The target is a DUF86 domain-containing protein from Methanospirillum: MRDWILFVEDIFHACGDIESYVKDLTYESFLDDKRTRDATVHNLLIIGESVKHIPSDILDSYPDIEWRKIAGLRDIIAHSYFNIKPSILWNIIVSKIHPLKNVAESILSEQAEEA

The starting design is a 75-residue minibinder: MSEPEKKMLELIERARKLDPDLYDFVKSEFDKLMAGEPAGEYMADVHWNGDFSDEGLDILVEFSLMMMLYNLENQ

Predicted complex (target, then binder):
């Protein structure tokens, strides 16, 4: 049984949600949009928690993604009472979310073919 | 000495043996915390932007948890 596939689906959808929320924003408008920032943080927490449930041999197949940093970021945000600088949040969005979504999609496609 | 304080000191010593940049950061945050100054503001920034080993990343995560527990005990 491959329950971990559901967590990869969660990553894929959370990445898509973040992209949808920010697609028409600049950094300046993102700074002024607390609702979008809070929604982005929510989805980053889903992503970070989901990574913890994926077998390490699957993660090791995609070494360009910094999986351990992603999982650890969730913990640190939670331990810091969700206090993360908007500039760090924006950097994650513009540089890391699309590649992560592509990897999640690749994992899901490969697992569907193997079913 | 509280349990979170003891654990933070252990993590600082592990950081000293592992990585001087990590040590400097966690030691500085510990000193702020003990002095009653604002601490923890830069944890996510340092975690995300730092070039730390897996053990270094683990130290940061555990240190952040101990800071949270310390603050909860000293409210």
């Amino acid at each position: 049984m491959r329950d971990w596939i559901l967590f990869v689906e969660d990553i894929f959808h959370a990445c898509g949600d973040i992209e949808s929320y920010v697609k028409d924003l600049t950094y300046e408008s993102f700074l002024d949009d607390k609702r979008t920032r809070d929604a982005t943080v929510h989805n980053l927490l889903i992503i970070g928690e989901s990574v913890k449930h994926i077998p390490s041999d699957i993660l090791d197949s995609y070494p360009d993604i910094e999986w351990r940093k992603i999982a650890g970021l969730r913990d640190i945000i939670a331990h810091s009472y969700f206090n993360i600088k908007p500039s760090i949040l924006w950097n994650i969005i513009v540089s890391k979310i699309h590649p992560l979504k592509n990897v999640a999609e690749s994992i899901l496609s490969e697992q569907a073919e193997e079913a | 000495m509280s349990e979170p304080e003891k654990k933070m000191l252990e993590l600082i010593e592990r950081a000293r043996k592992l990585d001087p940049d990590l040590y400097d950061f966690v030691k500085s945050e510990f000193d702020k915390l003990m002095a009653g100054e604002p601490a923890g503001e830069y944890m996510a920034d340092v975690h995300w932007n730092g070039d730390f080993s897996d053990e270094g990343l683990d130290i940061l995560v555990e240190f952040s948890l101990m800071m949270m527990l310390y603050n909860l005990e000293n409210q």

The target site combines basic residues (R68, K69, K85, K96), a nonpolar surface (G72, L73, I76, I88, I92) and a run of ring side chains (H79, Y81, F82). The binder meets it mainly through helix 3, which lies on the nonpolar surface, and helix 4, which reaches from target R68 to Y81. All structures and binding effects here are computed predictions, and none has been measured.

Q: What does S64N, in binder helix 4, do to the starting design?

A: The rank is essentially unchanged. Serine hydrogen-bonds to target H79, while asparagine bonds to the backbone of target I76 and H79. One small polar group seems able to stand in for another, and the starting design remains the running best.

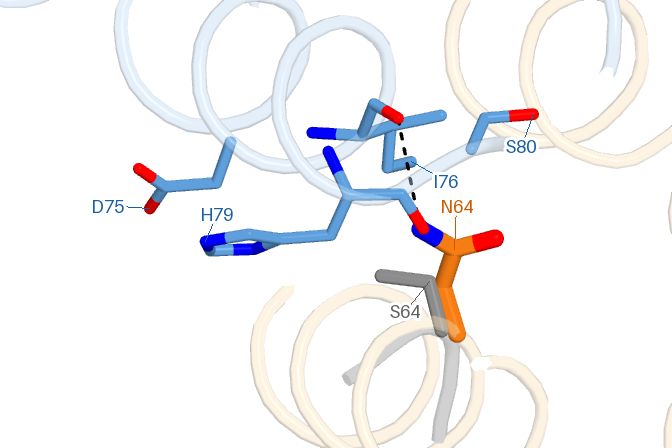
Binder edit S64N, with the old side chain in gray, the new one in orange, and target D75, I76, H79 and S80 in blue. Only one of the repeated predictions is pictured each time, with dashes for its possible hydrogen bonds; the discussion ignores those that don't recur across predictions.

Q: How does a candidate with N49H in helix 3 and M68F in helix 4 fare?

A: It ranks lower. Binder position 49 only grazes the target with either side chain, and phenylalanine rests on target H79 and Y81 as methionine does. Binder H47 loses its hydrogen bonds to the target backbone, but that also happens with S64N, so the contacts leave the decline unexplained.

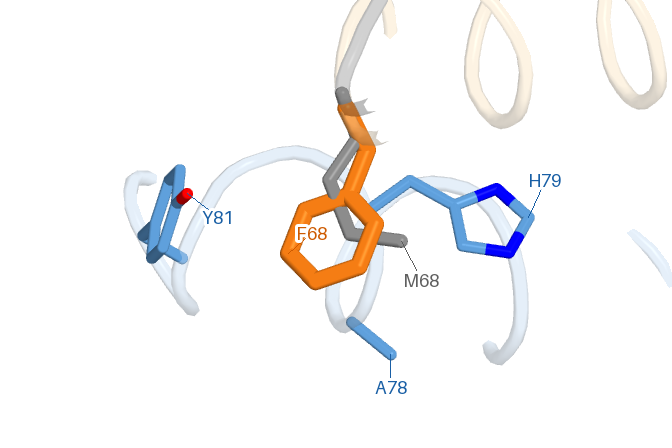
Binder edit M68F beside target A78, H79 and Y81.

Q: What follows from W48I in helix 3 together with V61T in helix 4?

A: The modelled interaction gets weaker. Tryptophan spans target K69, L73, I88, I92 and K96 and hydrogen-bonds to N91, whereas isoleucine reaches only K69. Threonine adds a hydroxyl and gives up valine's contact with target G72. Reduced nonpolar coverage is a likely cause, though the edits cannot be separated.

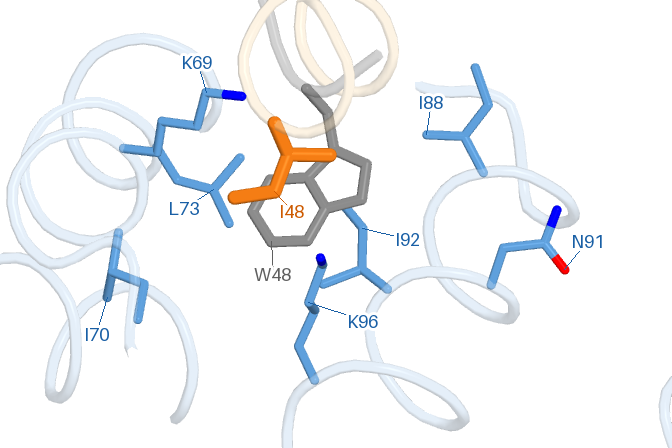
Binder edit W48I among target K69, L73, I88, N91, I92 and K96.

Q: Where do S64D and L72I, both in helix 4, leave the design?

A: It ranks about level, and neither edit is kept. Aspartate preserves serine's hydrogen bond to target H79, again suggesting room for small polar residues. Binder position 72 merely brushes target Y81 before and after.

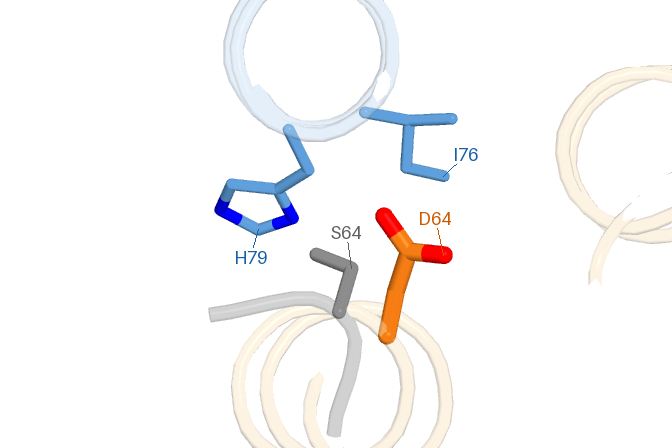
Binder edit S64D with target I76 and H79.

Q: What is the effect of W48S combined with D54K, in helix 4?

A: The candidate ranks far worse. No reliable bound structure emerges, so any explanation rests on the old contacts. Serine is too small to cover the surface under tryptophan, and lysine puts a positive charge where binder D54 forms a salt bridge with target R68. Either could be costly.

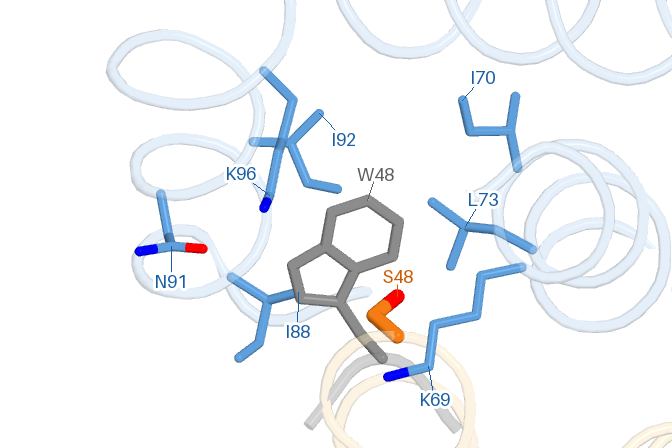
Binder edit W48S, laid onto the earlier design's pose, with target K69, L73, I88, N91, I92 and K96.

Q: How does L65P, within helix 4, compare with the running best?

A: It is expected to hurt. Proline still touches target H79, but the hydrogen bonds to that histidine from binder S64 and the position 65 backbone disappear. Proline lacks an amide hydrogen and fits poorly inside helices, so it probably disturbs the local geometry.

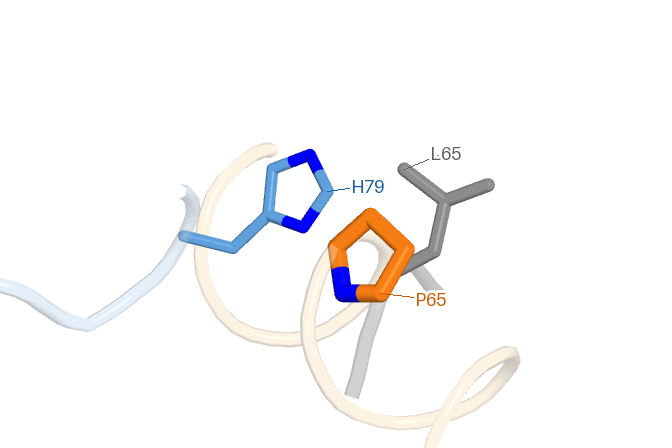
Binder edit L65P next to target H79.

Q: What happens with H47D in helix 3 and L57R in helix 4?

A: The pair is computed to be strongly unfavorable, and the binder cannot be placed with confidence. Histidine originally lies on target G72, L73 and I76, where burying a carboxylate would be expensive. Leucine lies along target R68 and K69, which could repel an arginine. Both mismatches are plausible, but neither is isolated.

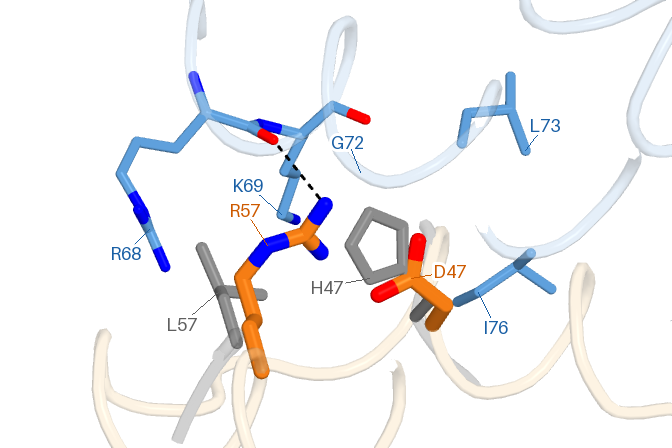
Binder edits H47D and L57R with target R68, K69, G72, L73 and I76.

Q: What comes of P38I, in a binder loop, with D45E in helix 3?

A: The candidate ranks higher and becomes the running best, carrying both edits forward. Proline has no steady partner, but isoleucine settles against target F82, as does binder E41. Glutamate retains aspartate's salt bridge to target K85 and its contact with I88. Binder H47 trades its bonds to the target backbone for packing on target K69. Covering the aromatic ring may supply the gain, although the longer acid could also contribute.

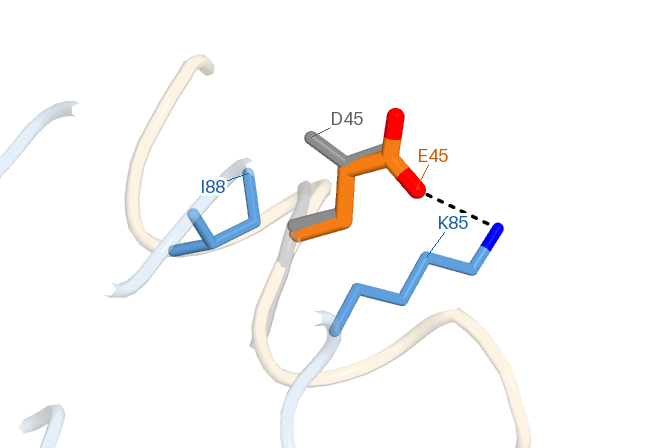
Binder edit D45E alongside target K85 and I88.

Q: How does this new running best respond to E45V and L65I?

A: It ranks much lower, with no dependable model of the complex. Valine cannot form glutamate's salt bridge to target K85, and isoleucine reshapes the side chain facing target H79. Both new residues branch close to the backbone, which may also destabilize their helices.

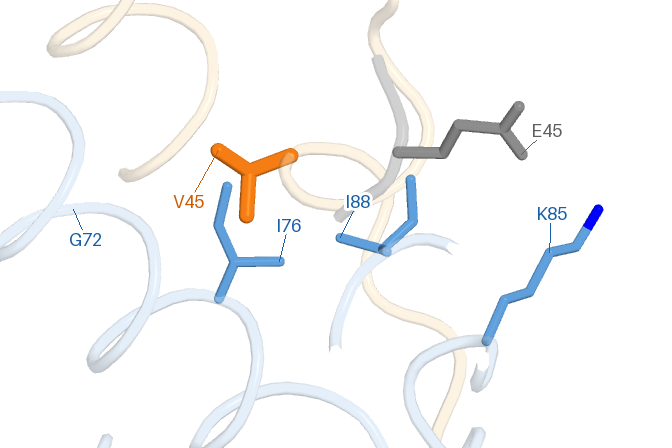
Binder edit E45V, placed on the earlier design's pose, with target G72, I76, K85 and I88.

Q: What do I38Q and S64M do together?

A: They are expected to hurt badly, and the bound arrangement becomes uncertain. Glutamine offers target F82 a polar partner in place of a nonpolar one. Methionine is bulkier than serine and lacks the hydroxyl that can bond to target H79. The fault could lie with either or both.

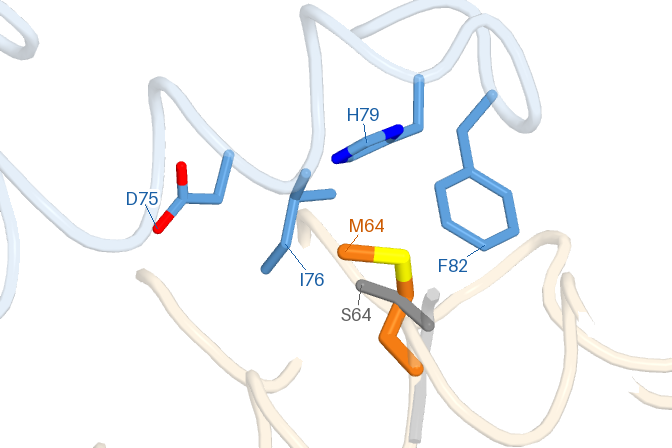
Binder edit S64M with target D75, I76, H79 and F82.

Q: How does a candidate with two new tyrosines, W48Y and D54Y, rank?

A: It ranks far worse. Binder Y48 keeps the backbone bond to target K69 and touches I92 and K96, but misses L73, I88 and N91. Binder Y54 rests on target R68 without a charge to pair with it. The contacts with target F82 and the salt bridge to K85 also vanish, suggesting a disturbance that spreads across the interface.

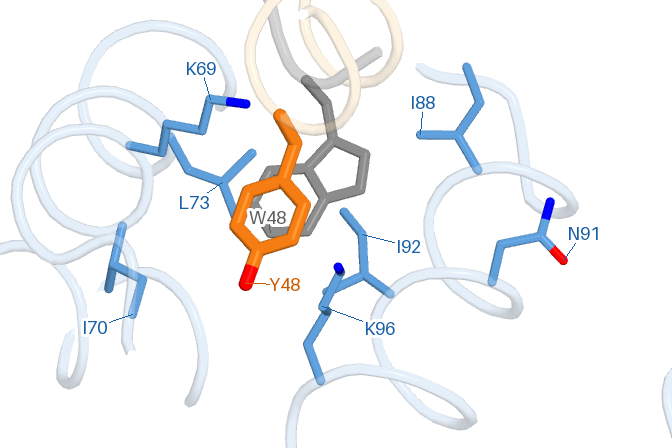
Binder edit W48Y amid target K69, L73, I88, N91, I92 and K96.

Q: What does D58T, in helix 4, do alone?

A: It is computed to be roughly neutral and is not adopted. A hydrogen bond to target R68 replaces the salt bridge, and binder H47 regains its bonds to the target backbone. Since binder D54 still pairs with that arginine, a second acid may be dispensable.

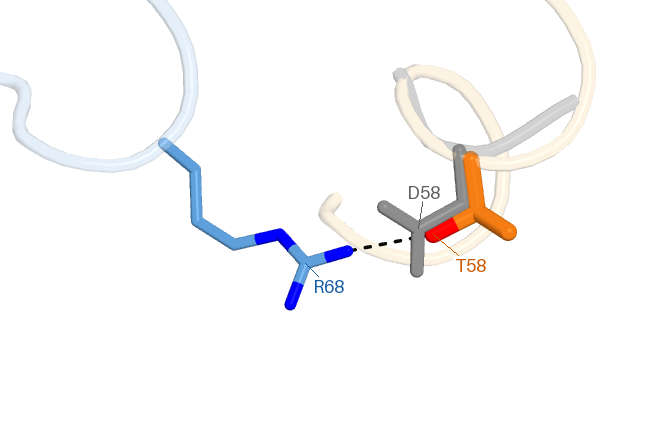
Binder edit D58T facing target R68.

Q: What is the result of A39R, in the loop before helix 3?

A: The modelled interaction gets weaker. Alanine only skims target F82, and arginine finds no lasting partner. With nothing else changing at the interface, the contacts offer no clear explanation.

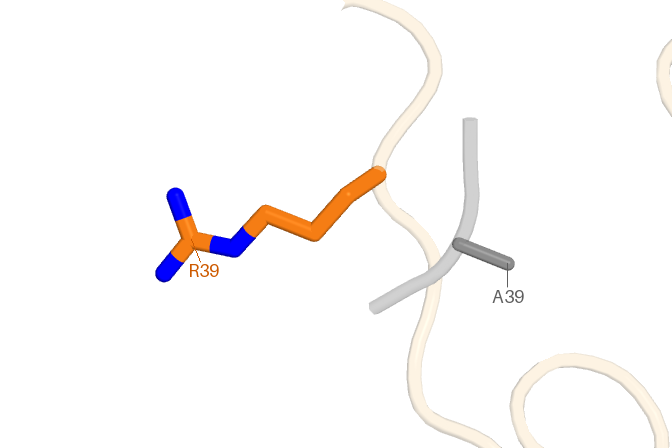
Binder edit A39R, with the old binder laid onto the new pose and no target residue close enough to draw.

Q: How do the neighboring edits H47F and W48L fare?

A: The rank holds about steady, so the running best stays. Phenylalanine touches the same target residues as histidine. Leucine keeps the backbone bond to target K69 and packing with L73 and I92, but loses I88, N91 and K96. Elsewhere, binder M43 gains target I76, while binder E45 loses its salt bridge. The result could reflect two neutral edits or opposing effects.

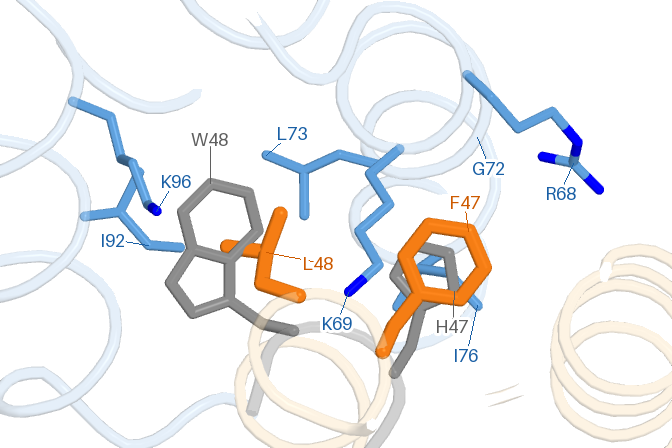
Binder edits W48L and H47F with target K69, G72, L73, I76, I92 and K96.

Q: What does H47F do by itself?

A: The modelled interaction gets stronger, and H47F joins the running best. The ring still meets target K69, G72, L73 and I76, while binder M43 and S64 gain packing on target I76 and H79, respectively. A hydrocarbon ring probably suits this largely nonpolar patch better than histidine does. The comparison also implies that W48L cancels this benefit in the previous candidate.

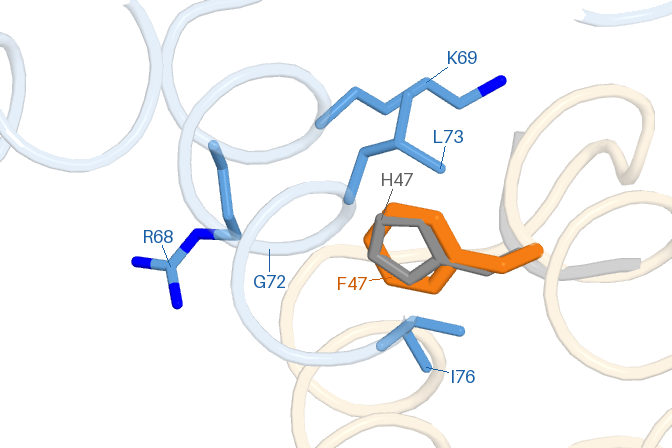
Binder edit H47F against target R68, K69, G72, L73 and I76.

Q: With that edit in place, how does L57F compare?

A: It ranks lower. Leucine and phenylalanine both lie against target R68 and K69, so the contacts do not reveal why. The broader, rigid ring may simply fit less well along those side chains.

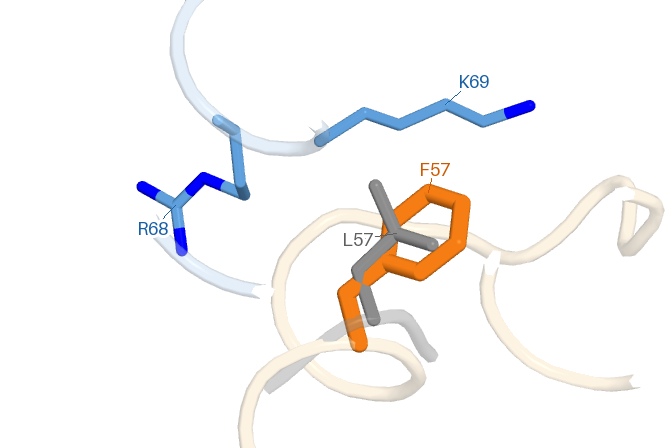
Binder edit L57F beside target R68 and K69.

Q: What happens when W48F accompanies L65K?

A: The combination is computed to be highly unfavorable. Phenylalanine retains target K69, L73 and K96, but loses I88 and I92 and has no ring nitrogen to bond with N91. Lysine preserves leucine's contacts with target H79. The binder loop picks up target N83 and K85 while leaving F82, and binder E45 loses its salt bridge. The smaller ring is the likelier cause, though lysine may share the blame.

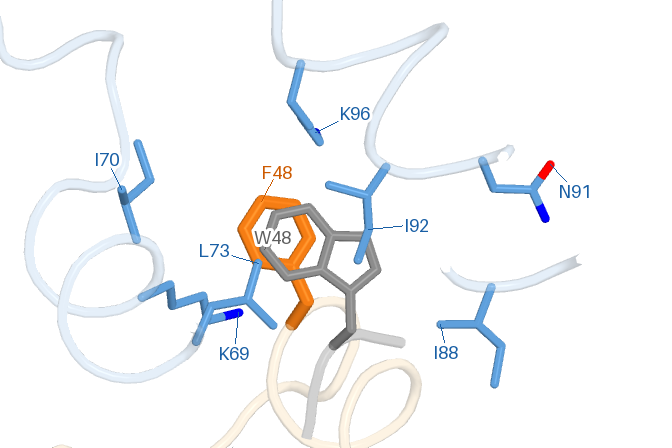
Binder edit W48F among target K69, L73, I88, N91, I92 and K96.

Q: What effect does L65F have?

A: The candidate ranks about the same and is set aside. Phenylalanine keeps both the packing and the backbone hydrogen bond with target H79, and its extra bulk finds no new partner.

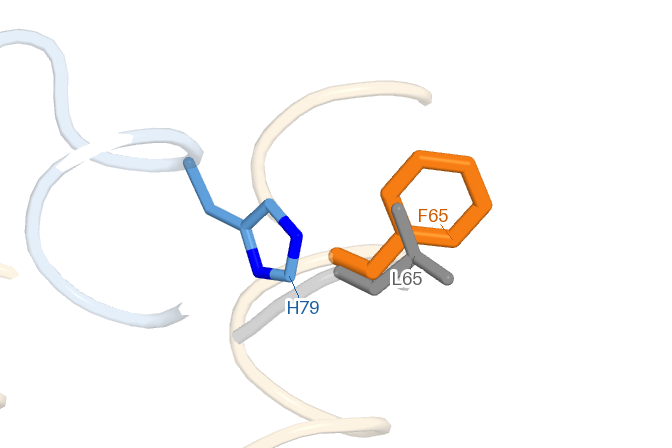
Binder edit L65F next to target H79.

The best design overall carries P38I, D45E and H47F, and ranks far higher than the start, with a confidently predicted interface: MSEPEKKMLELIERARKLDPDLYDFVKSEFDKLMAGEIAGEYMAEVFWNGDFSDEGLDILVEFSLMMMLYNLENQ

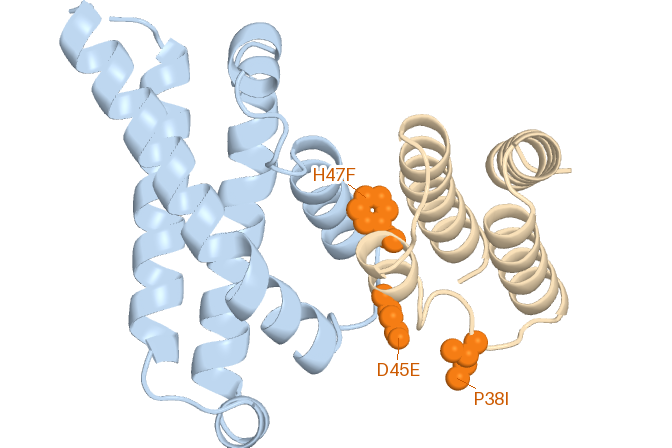
The whole final complex, with the target in pale blue, the binder in pale orange, and the side chains from P38I, D45E and H47F as orange spheres.

The predictions favor an aromatic center on the binder: F47 over target G72, L73 and I76, and W48 reaching target L73, I88, N91 and I92. No candidate with a smaller residue at position 48 improves the rank, though each carries a second edit. Around this center, they favor acids at binder positions 45 and 54, opposite target K85 and R68, and a nonpolar residue at binder position 38 against target F82. Those preferences also come from paired edits.

Along binder helix 4, the favored pattern keeps L57 and V61, with a small hydrogen-bonding residue at 64 facing target H79. Binder position 58 tolerates threonine, and 65 accepts leucine or phenylalanine. The predictions argue against proline at 65, phenylalanine at 57 and arginine at 39 and, less directly, against placing charge on the target's nonpolar patch or positive residues opposite its R68 and K69.